# A nanobody against a GIY-YIG nuclease family protein

The site on this GIY-YIG nuclease family protein from Rhodobacterales posed a mixed chemical problem. Its helical surface offered leucines, alanines and a tryptophan, with an arginine and several acidic residues close by. A binder had to cover the nonpolar parts without stripping water from charges it could not compensate.

Target sequence: MIDKRTARAAYKEAPDRWVIYAARTGGQCWVGATPNLHAAENRLTFQLKMKSCTVPGMQTAHDGNLTVEALEELDATLGPLARQDAVKSLRAAWAERLGATAMTR

Starting nanobody: QVQLQESGGGSVQAGGSLRLSCVASGSLSNLVFLDWYRQAPGKQRELVAGITKKGILTYGDFVKGRFTISRDNAKNTVYLQMDSLKPEDTAVYYCAATELTSSFELERYWGHGTQVTVSS

Folding the sequences together gives this model.
Amino acid sequence: MIDKRTARAAYKEAPDRWVIYAARTGGQCWVGATPNLHAAENRLTFQLKMKSCTVPGMQTAHDGNLTVEALEELDATLGPLARQDAVKSLRAAWAERLGATAMTR
Amino acid sequence: QVQLQESGGGSVQAGGSLRLSCVASGSLSNLVFLDWYRQAPGKQRELVAGITKKGILTYGDFVKGRFTISRDNAKNTVYLQMDSLKPEDTAVYYCAATELTSSFELERYWGHGTQVTVSS
Repeated sequence: MIDKRTARAAYKEAPDRWVIYAARTGGQCWVGATPNLHAAENRLTFQLKMKSCTVPGMQTAHDGNLTVEALEELDATLGPLARQDAVKSLRAAWAERLGATAMTR
Repeated sequence: QVQLQESGGGSVQAGGSLRLSCVASGSLSNLVFLDWYRQAPGKQRELVAGITKKGILTYGDFVKGRFTISRDNAKNTVYLQMDSLKPEDTAVYYCAATELTSSFELERYWGHGTQVTVSS
């Protein structure tokens, strides 16, 4: 017998809301995509502080300041494959427009 | 699916001002960028200013604070206020829109352009 209350209680936090974002430090800009902007900002901030950031060029450019800004939210109804295609196109378009480096992750 | 109509071009003396307008129509919900480009005879088309749906602004380096892009969402209109105009600003100015299509490819639409002539 499947307990539907147990299934509902297993629901996690709110569904991911994918965004394209800009990260800026040292006068340079990177464009990435993430399901959670605050988590991405916290991770980058921590990695830069610990000198362990693997985003190409970001650690070298880092000047002690990091800003992270949402550029665009993806349509929440996209399936995983459609979302992957949209992220690829939008991330590249935003990077080109801002003179920024596209983050592959 | 997007149509762009520019207006506001003309002739002006150096130091003068012009305001360009671009009215967008059609299927506008998937636009990512709304931009002004310019092209002088014999030169490549170059970005003058751009604004996104979220209001993020971009300016070409040559602008140096002389031009201001703005948007009136109620009228689907993008403006380029051009101050302190110089003879080297003489060009055809084009409105451009970038759309993310239903197949997740980028498509760009161009207006027909409006001439700006700045005389000494």

All structures and effects on binding described here came from computation, and none was measured. Numbering runs sequentially along each chain, without an antibody scheme.

In the starting model, the nanobody's CDR1 set V32 against target L90 and W94, laid F33 across target A93, W94 and R97, and paired D35 with that arginine in a salt bridge. From CDR2, T52 and I56 met target W94, with I56 also reaching L71. In CDR3, L100 and L106 rested on target L90 and A93 respectively, while F104 lay against target L78, A82, D85 and A86.

Each round made replacements in the parent, meaning the best nanobody so far.

## Round 1: F33N

In the model, binding fell steeply after F33N relative to the parent. The phenylalanine had covered target A93, W94 and R97, whereas the asparagine variant could not be placed reliably. A small polar amide was probably a poor substitute for a ring spanning a methyl group, an indole and an arginine side chain. The starting design remained the parent.

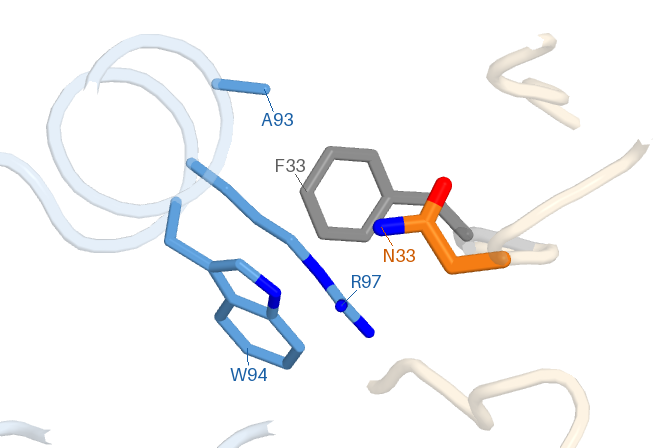
F33N near target A93, W94 and R97, with the old side chain gray, the new one orange and target residues blue. The close-ups each come from a single predicted structure, whose polar contacts are dashed; the discussion ignores those that don't recur across predictions.

## Round 2: F33N+I51G

The predicted effect of F33N+I51G was a large reduction in target engagement. Binder I51, in CDR2, had only grazed target R97, and removing its side chain along with the F33 ring again left no dependable pose. F33N alone had been enough for a large loss, so little could be learned about the glycine. Neither replacement was kept.

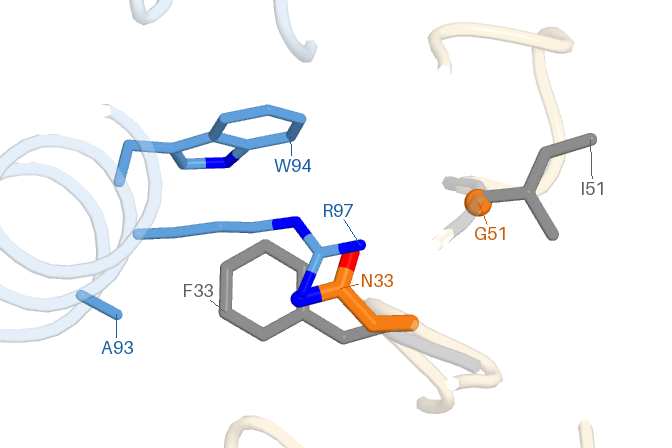
F33N+I51G laid onto the parent's pose, beside target A93, W94 and R97.

## Round 3: I51L+T58I

I51L+T58I left computed binding about as it was. In CDR2, L51 skimmed target R97 just as isoleucine had. Binder T58 had been at the fringe of target R97 and L98, and the more hydrophobic I58 settled against W94 and R97. Binder L106 picked up target S89, but binder I56 lost target W94, so the gains and the loss may have cancelled. The parent stayed the same.

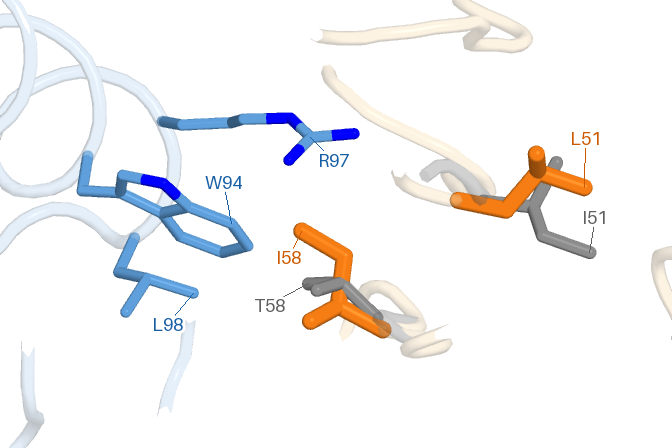
I51L+T58I near target W94, R97 and L98, with the parent laid onto the new pose.

## Round 4: D35T+F104L

With D35T+F104L, the nanobody's predicted hold loosened greatly. Threonine removed the charge that had paired with target R97, and leucine replaced the ring lying against target L78, A82, D85 and A86. No trustworthy complex emerged, and this round could not divide the loss between the two. Both were dropped.

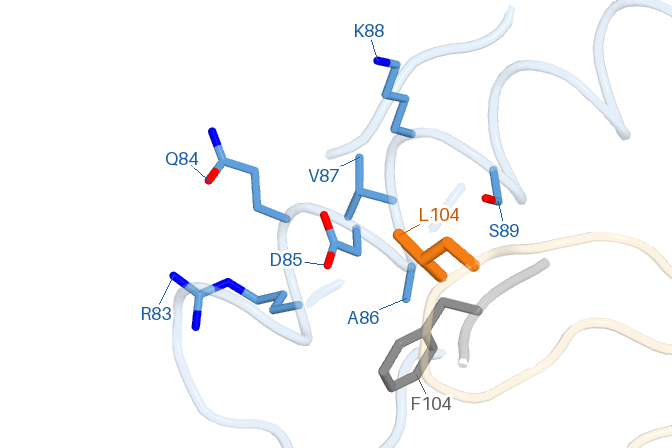
F104L laid onto the parent's pose, beside the target stretch from R83 to S89.

## Round 5: F33L+F104V

Swapped into the parent, F33L+F104V severely impaired modelled binding and was discarded. Binder F33 had sat by target W94 and R97, and binder F104 by target A82 and A86; the variant's position was too uncertain to assign contacts. Both new side chains were still nonpolar, which suggested that size or aromatic shape mattered at one position at least.

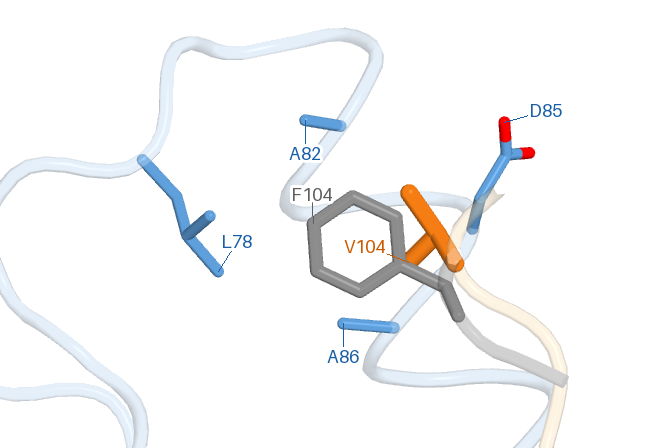
F104V with target L78, A82, D85 and A86.

## Round 6: G50Y

The computed consequence of G50Y for complex formation was a loss. This CDR2 glycine had been in marginal contact with target R97, and the tyrosine variant found no well-defined pose. There may have been too little room for a phenol ring, although no reliable structure showed a clash. Glycine was retained.

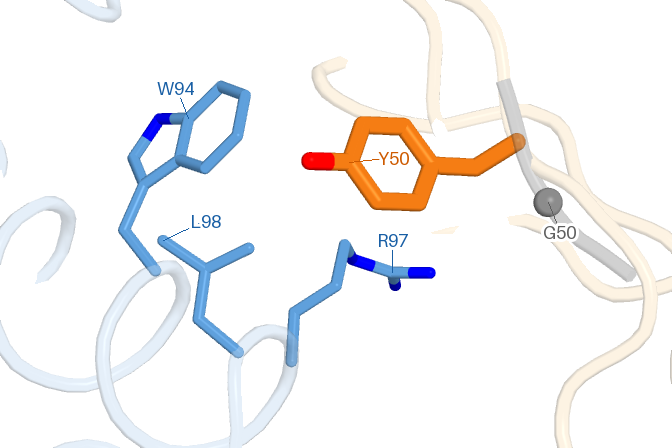
G50Y with target W94, R97 and L98.

## Round 7: D35K+F104M

After D35K+F104M, predicted binding dropped far below the parent's. Lysine put a positive charge where aspartate had paired with target R97, and flexible methionine replaced the flat ring beside target A82 and A86. Repulsion from the arginine was a plausible contributor, but with two replacements and an unresolved pose it could not be singled out. The pair was rejected.

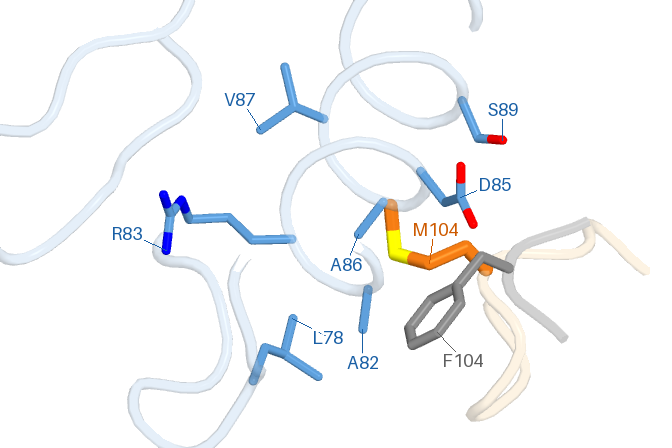
F104M laid onto the parent's pose, near target residues including L78, A82, D85, A86 and S89.

## Round 8: L57T

L57T improved target engagement in the model. Neither leucine nor threonine at this CDR2 position made a lasting contact with the target, so the contacts did not explain the gain. An indirect effect of the smaller, beta-branched side chain on CDR2 conformation was conceivable. The L57T variant became the parent.

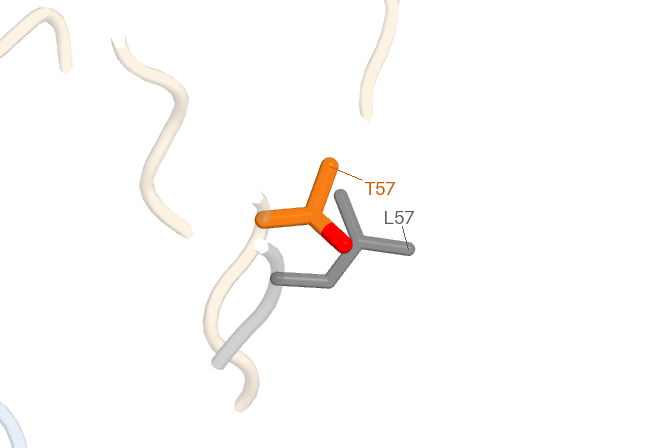
L57T, with no target residue near enough to be drawn.

## Round 9: F104L

What F104L alone did to predicted binding was weaken it. Leucine preserved the backbone hydrogen bond to target S89 and still met A82 and D85, but no longer reached L78 or A86. The broader ring apparently bridged the target's loop and helix better, and it stayed. This loss was milder than in round 4, hinting that D35T had contributed there, though the parents differed.

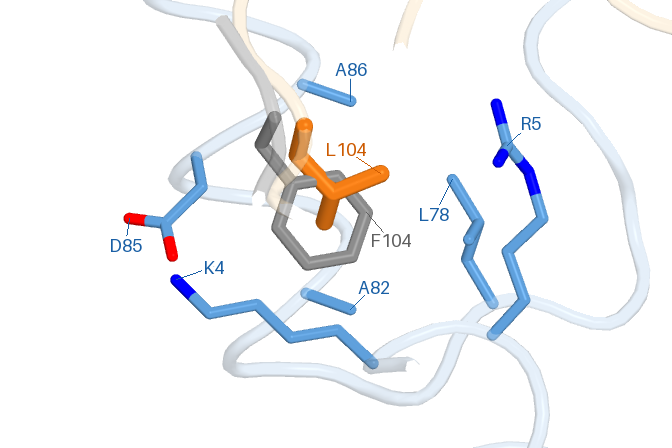
F104L near target L78, A82, D85 and A86, with the parent laid onto the new pose.

## Round 10: L31V+K54L

With L31V+K54L, the modelled grip on the target tightened greatly. Position 31, in CDR1, had no persistent target contact before or after. In CDR2, K54 had also had none, but L54 lay along target strand residues L71, E72 and E73. The nanobody's framework L47 also came against target R97.

Lysine might seem the natural partner for glutamates, but their methylene groups, together with a neighbouring leucine, also offer nonpolar surface. The contacts made K54L the likelier source of the gain, although it was never tested alone. Both replacements entered the parent.

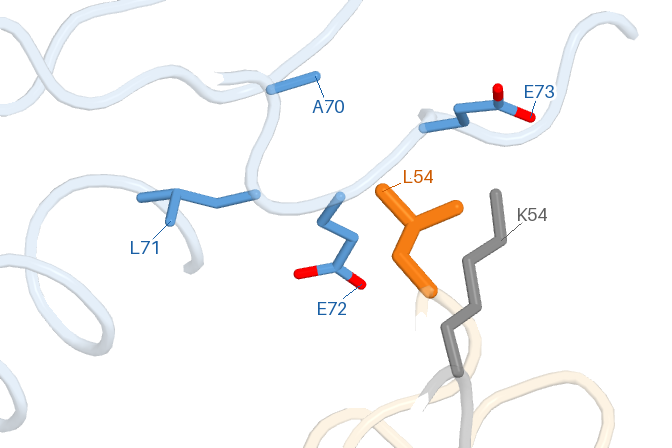
K54L with target A70, L71, E72 and E73.

## Round 11: V32F

Introducing V32F badly impaired computed binding. In this parent, the CDR1 valine touched target L90; phenylalanine kept that contact and added target E72. Elsewhere, binder L47 left target R97 and binder F104 left target L78. Binder R108, whose positive charge had been close to target R97, also moved away. I suspect the bulky ring shifted the nanobody enough to outweigh any relief of repulsion. Valine stayed.

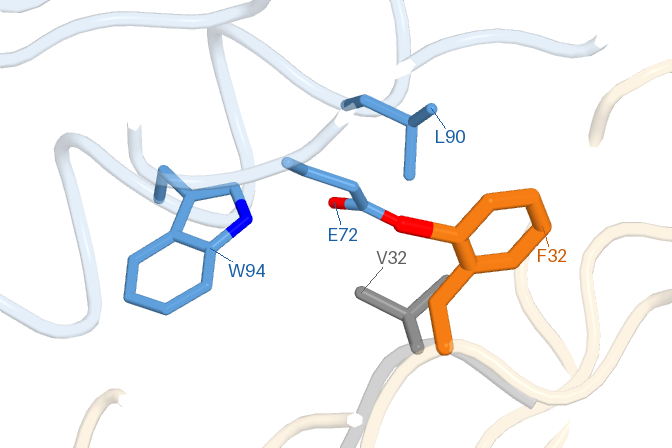
V32F with target E72, L90 and W94.

## Round 12: T52N+L106V

For T52N+L106V, the prediction was a heavy loss in complex formation. N52 kept threonine's contact with target W94 and added a hydrogen bond to the backbone of target L71. V106 met target S89 as well as the A93 that leucine had covered. However, binder L47, T58 and R108 all drew away from target R97. The local additions may have come at the expense of the fit around that arginine, and the pair was not kept.

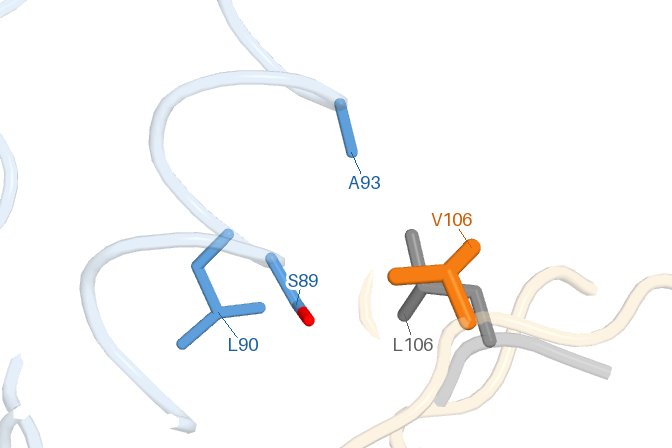
L106V with target S89, L90 and A93.

## Round 13: L54F+L106I

According to the model, binding moved sharply downward after L54F+L106I. Binder L54 had spanned target L71, E72 and E73, whereas F54 met only E72. I106 added target S89 to A93, while binder T58 and R108 parted from target R97. The rigid ring may have suited the strand poorly. Beta branching at position 106, shared with the previous round, was another possible cause. Both leucines remained.

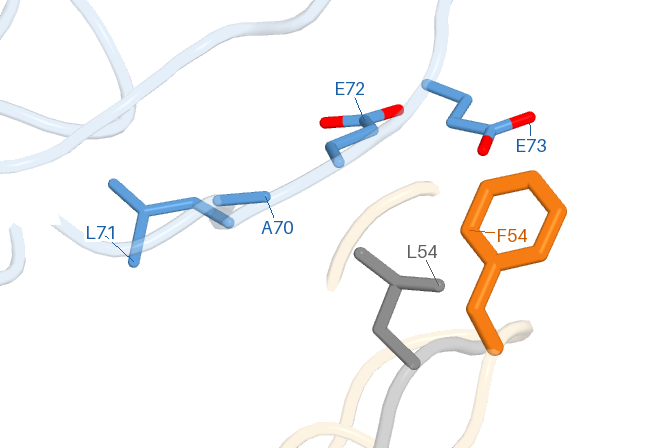
L54F with target A70, L71, E72 and E73.

## Round 14: S29F

Predicted engagement with S29F was comparable to the parent's. The CDR1 serine had no regular partner, while phenylalanine reached target D75. A nonpolar ring against an aspartate presumably offered little net benefit, and the replacement was not carried forward.

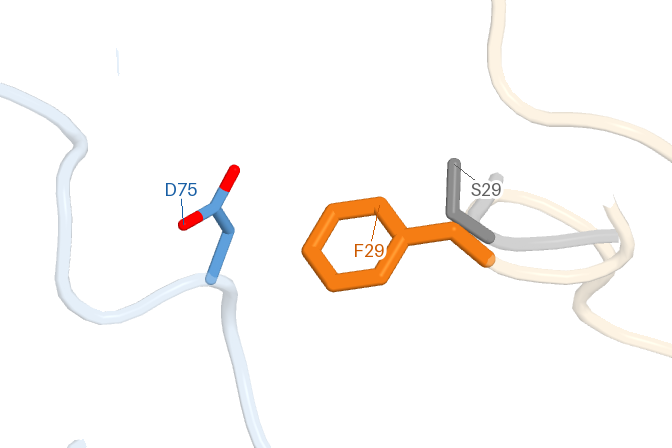
S29F with target D75.

## Round 15: D35S

D35S greatly weakened computed binding. Serine, shorter and neutral, could not reproduce the salt bridge to target R97, and the model no longer settled on a credible pose. This single replacement isolated position 35. Together with the losses in the pairs containing threonine or lysine there, it argued that the negative charge mattered. Aspartate was retained.

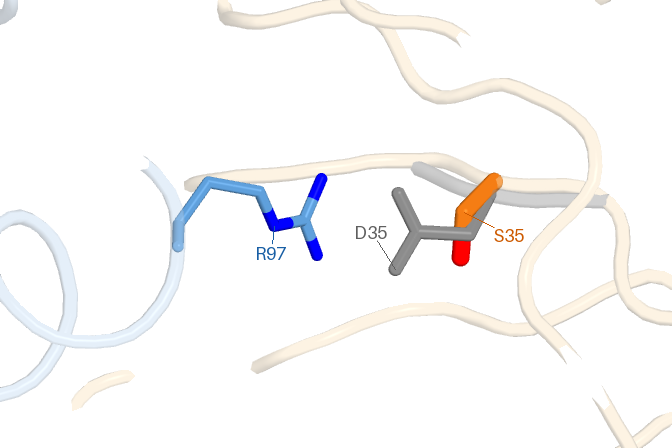
D35S laid onto the parent's pose, beside target R97.

## Round 16: T52G+S102E

With T52G+S102E, the expected hold on the target tightened. Glycine gave up most of threonine's contact with target W94, and position 102 in CDR3 had no stable partner as either serine or glutamate. Meanwhile, binder V32 regained target W94 and binder I56 reached target E69. Removing the threonine side chain may have let nearby residues settle closer, but a contribution from the glutamate could not be excluded. Both were carried into the new parent.

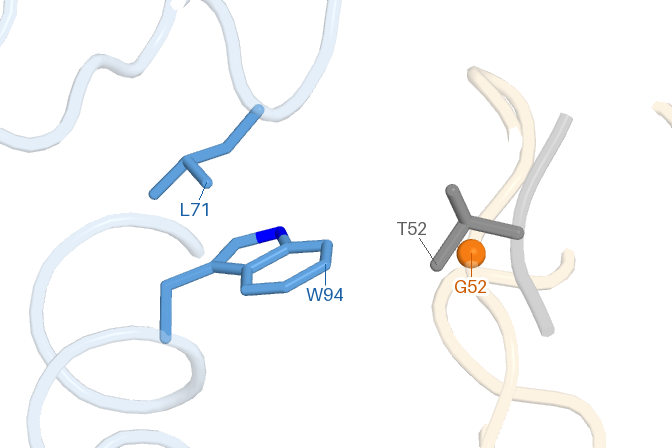
T52G with target L71 and W94.

## Round 17: F104G

Placed in that parent, F104G impaired predicted binding. Glycine kept the backbone hydrogen bond to target S89 and formed another with the backbone of target A86, but the ring's packing was gone. Binder V32 traded target W94 for E72, binder L47 lost target R97, and binder L54 lost target E73. The added hydrogen bond apparently could not repay these losses, and phenylalanine stayed.

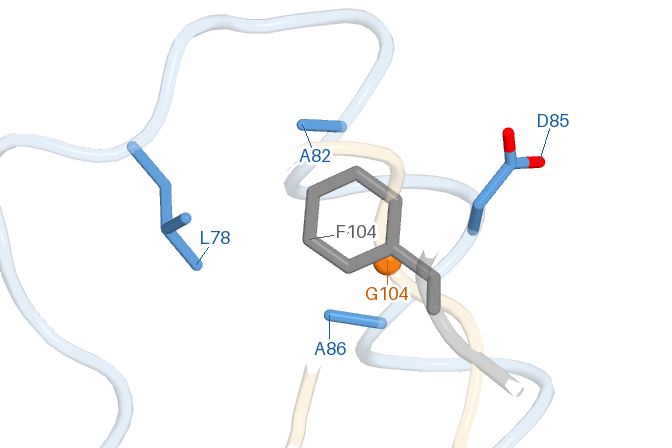
F104G with target L78, A82, D85 and A86.

## The resulting nanobody

The best design came from round 16 and carried L31V+T52G+K54L+L57T+S102E. It was predicted to bind far better than the starting nanobody, and its interface was modelled with confidence.

Final sequence: QVQLQESGGGSVQAGGSLRLSCVASGSLSNVVFLDWYRQAPGKQRELVAGIGKLGITTYGDFVKGRFTISRDNAKNTVYLQMDSLKPEDTAVYYCAATELTESFELERYWGHGTQVTVSS

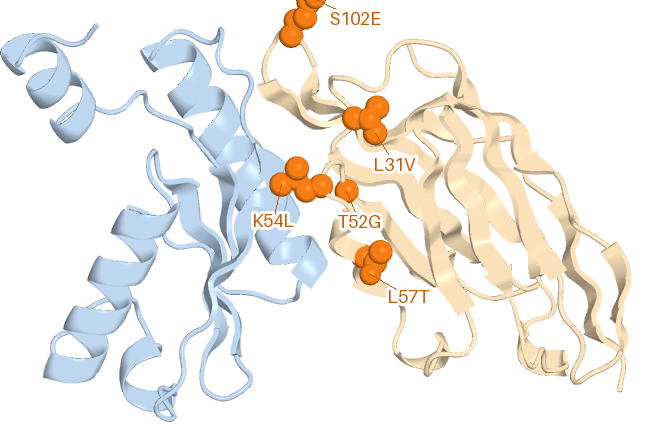
The whole final complex, with the target pale blue, the nanobody pale orange and side chains that differ from the start as orange spheres.

## What this target wants from a binder

Around target W94 and R97, the predictions favored an aromatic ring and a negative charge, supplied by binder F33 and D35. Single replacements at either position brought large losses. Binder L47 and T58 also lay against the arginine, while the aliphatic V32, I56, L100 and L106 covered nearby nonpolar surface.

Toward target L78 and A86, they favored phenylalanine at binder position 104, where leucine and glycine fell short despite keeping the hydrogen bond to target S89. Along the target strand from A70 to E73, they favored leucine at binder position 54 over lysine or phenylalanine, though only in paired replacements. L57T helped without a steady contact, and T52G+S102E helped as a pair.

In the binder, the predictions argued against removing the charge at 35, shrinking the rings at 33 or 104, and adding aromatic bulk at 32 or 50. More tentatively, they disfavored beta branching at 106. They favored side chains that extended the interface while preserving the fit around target W94 and R97.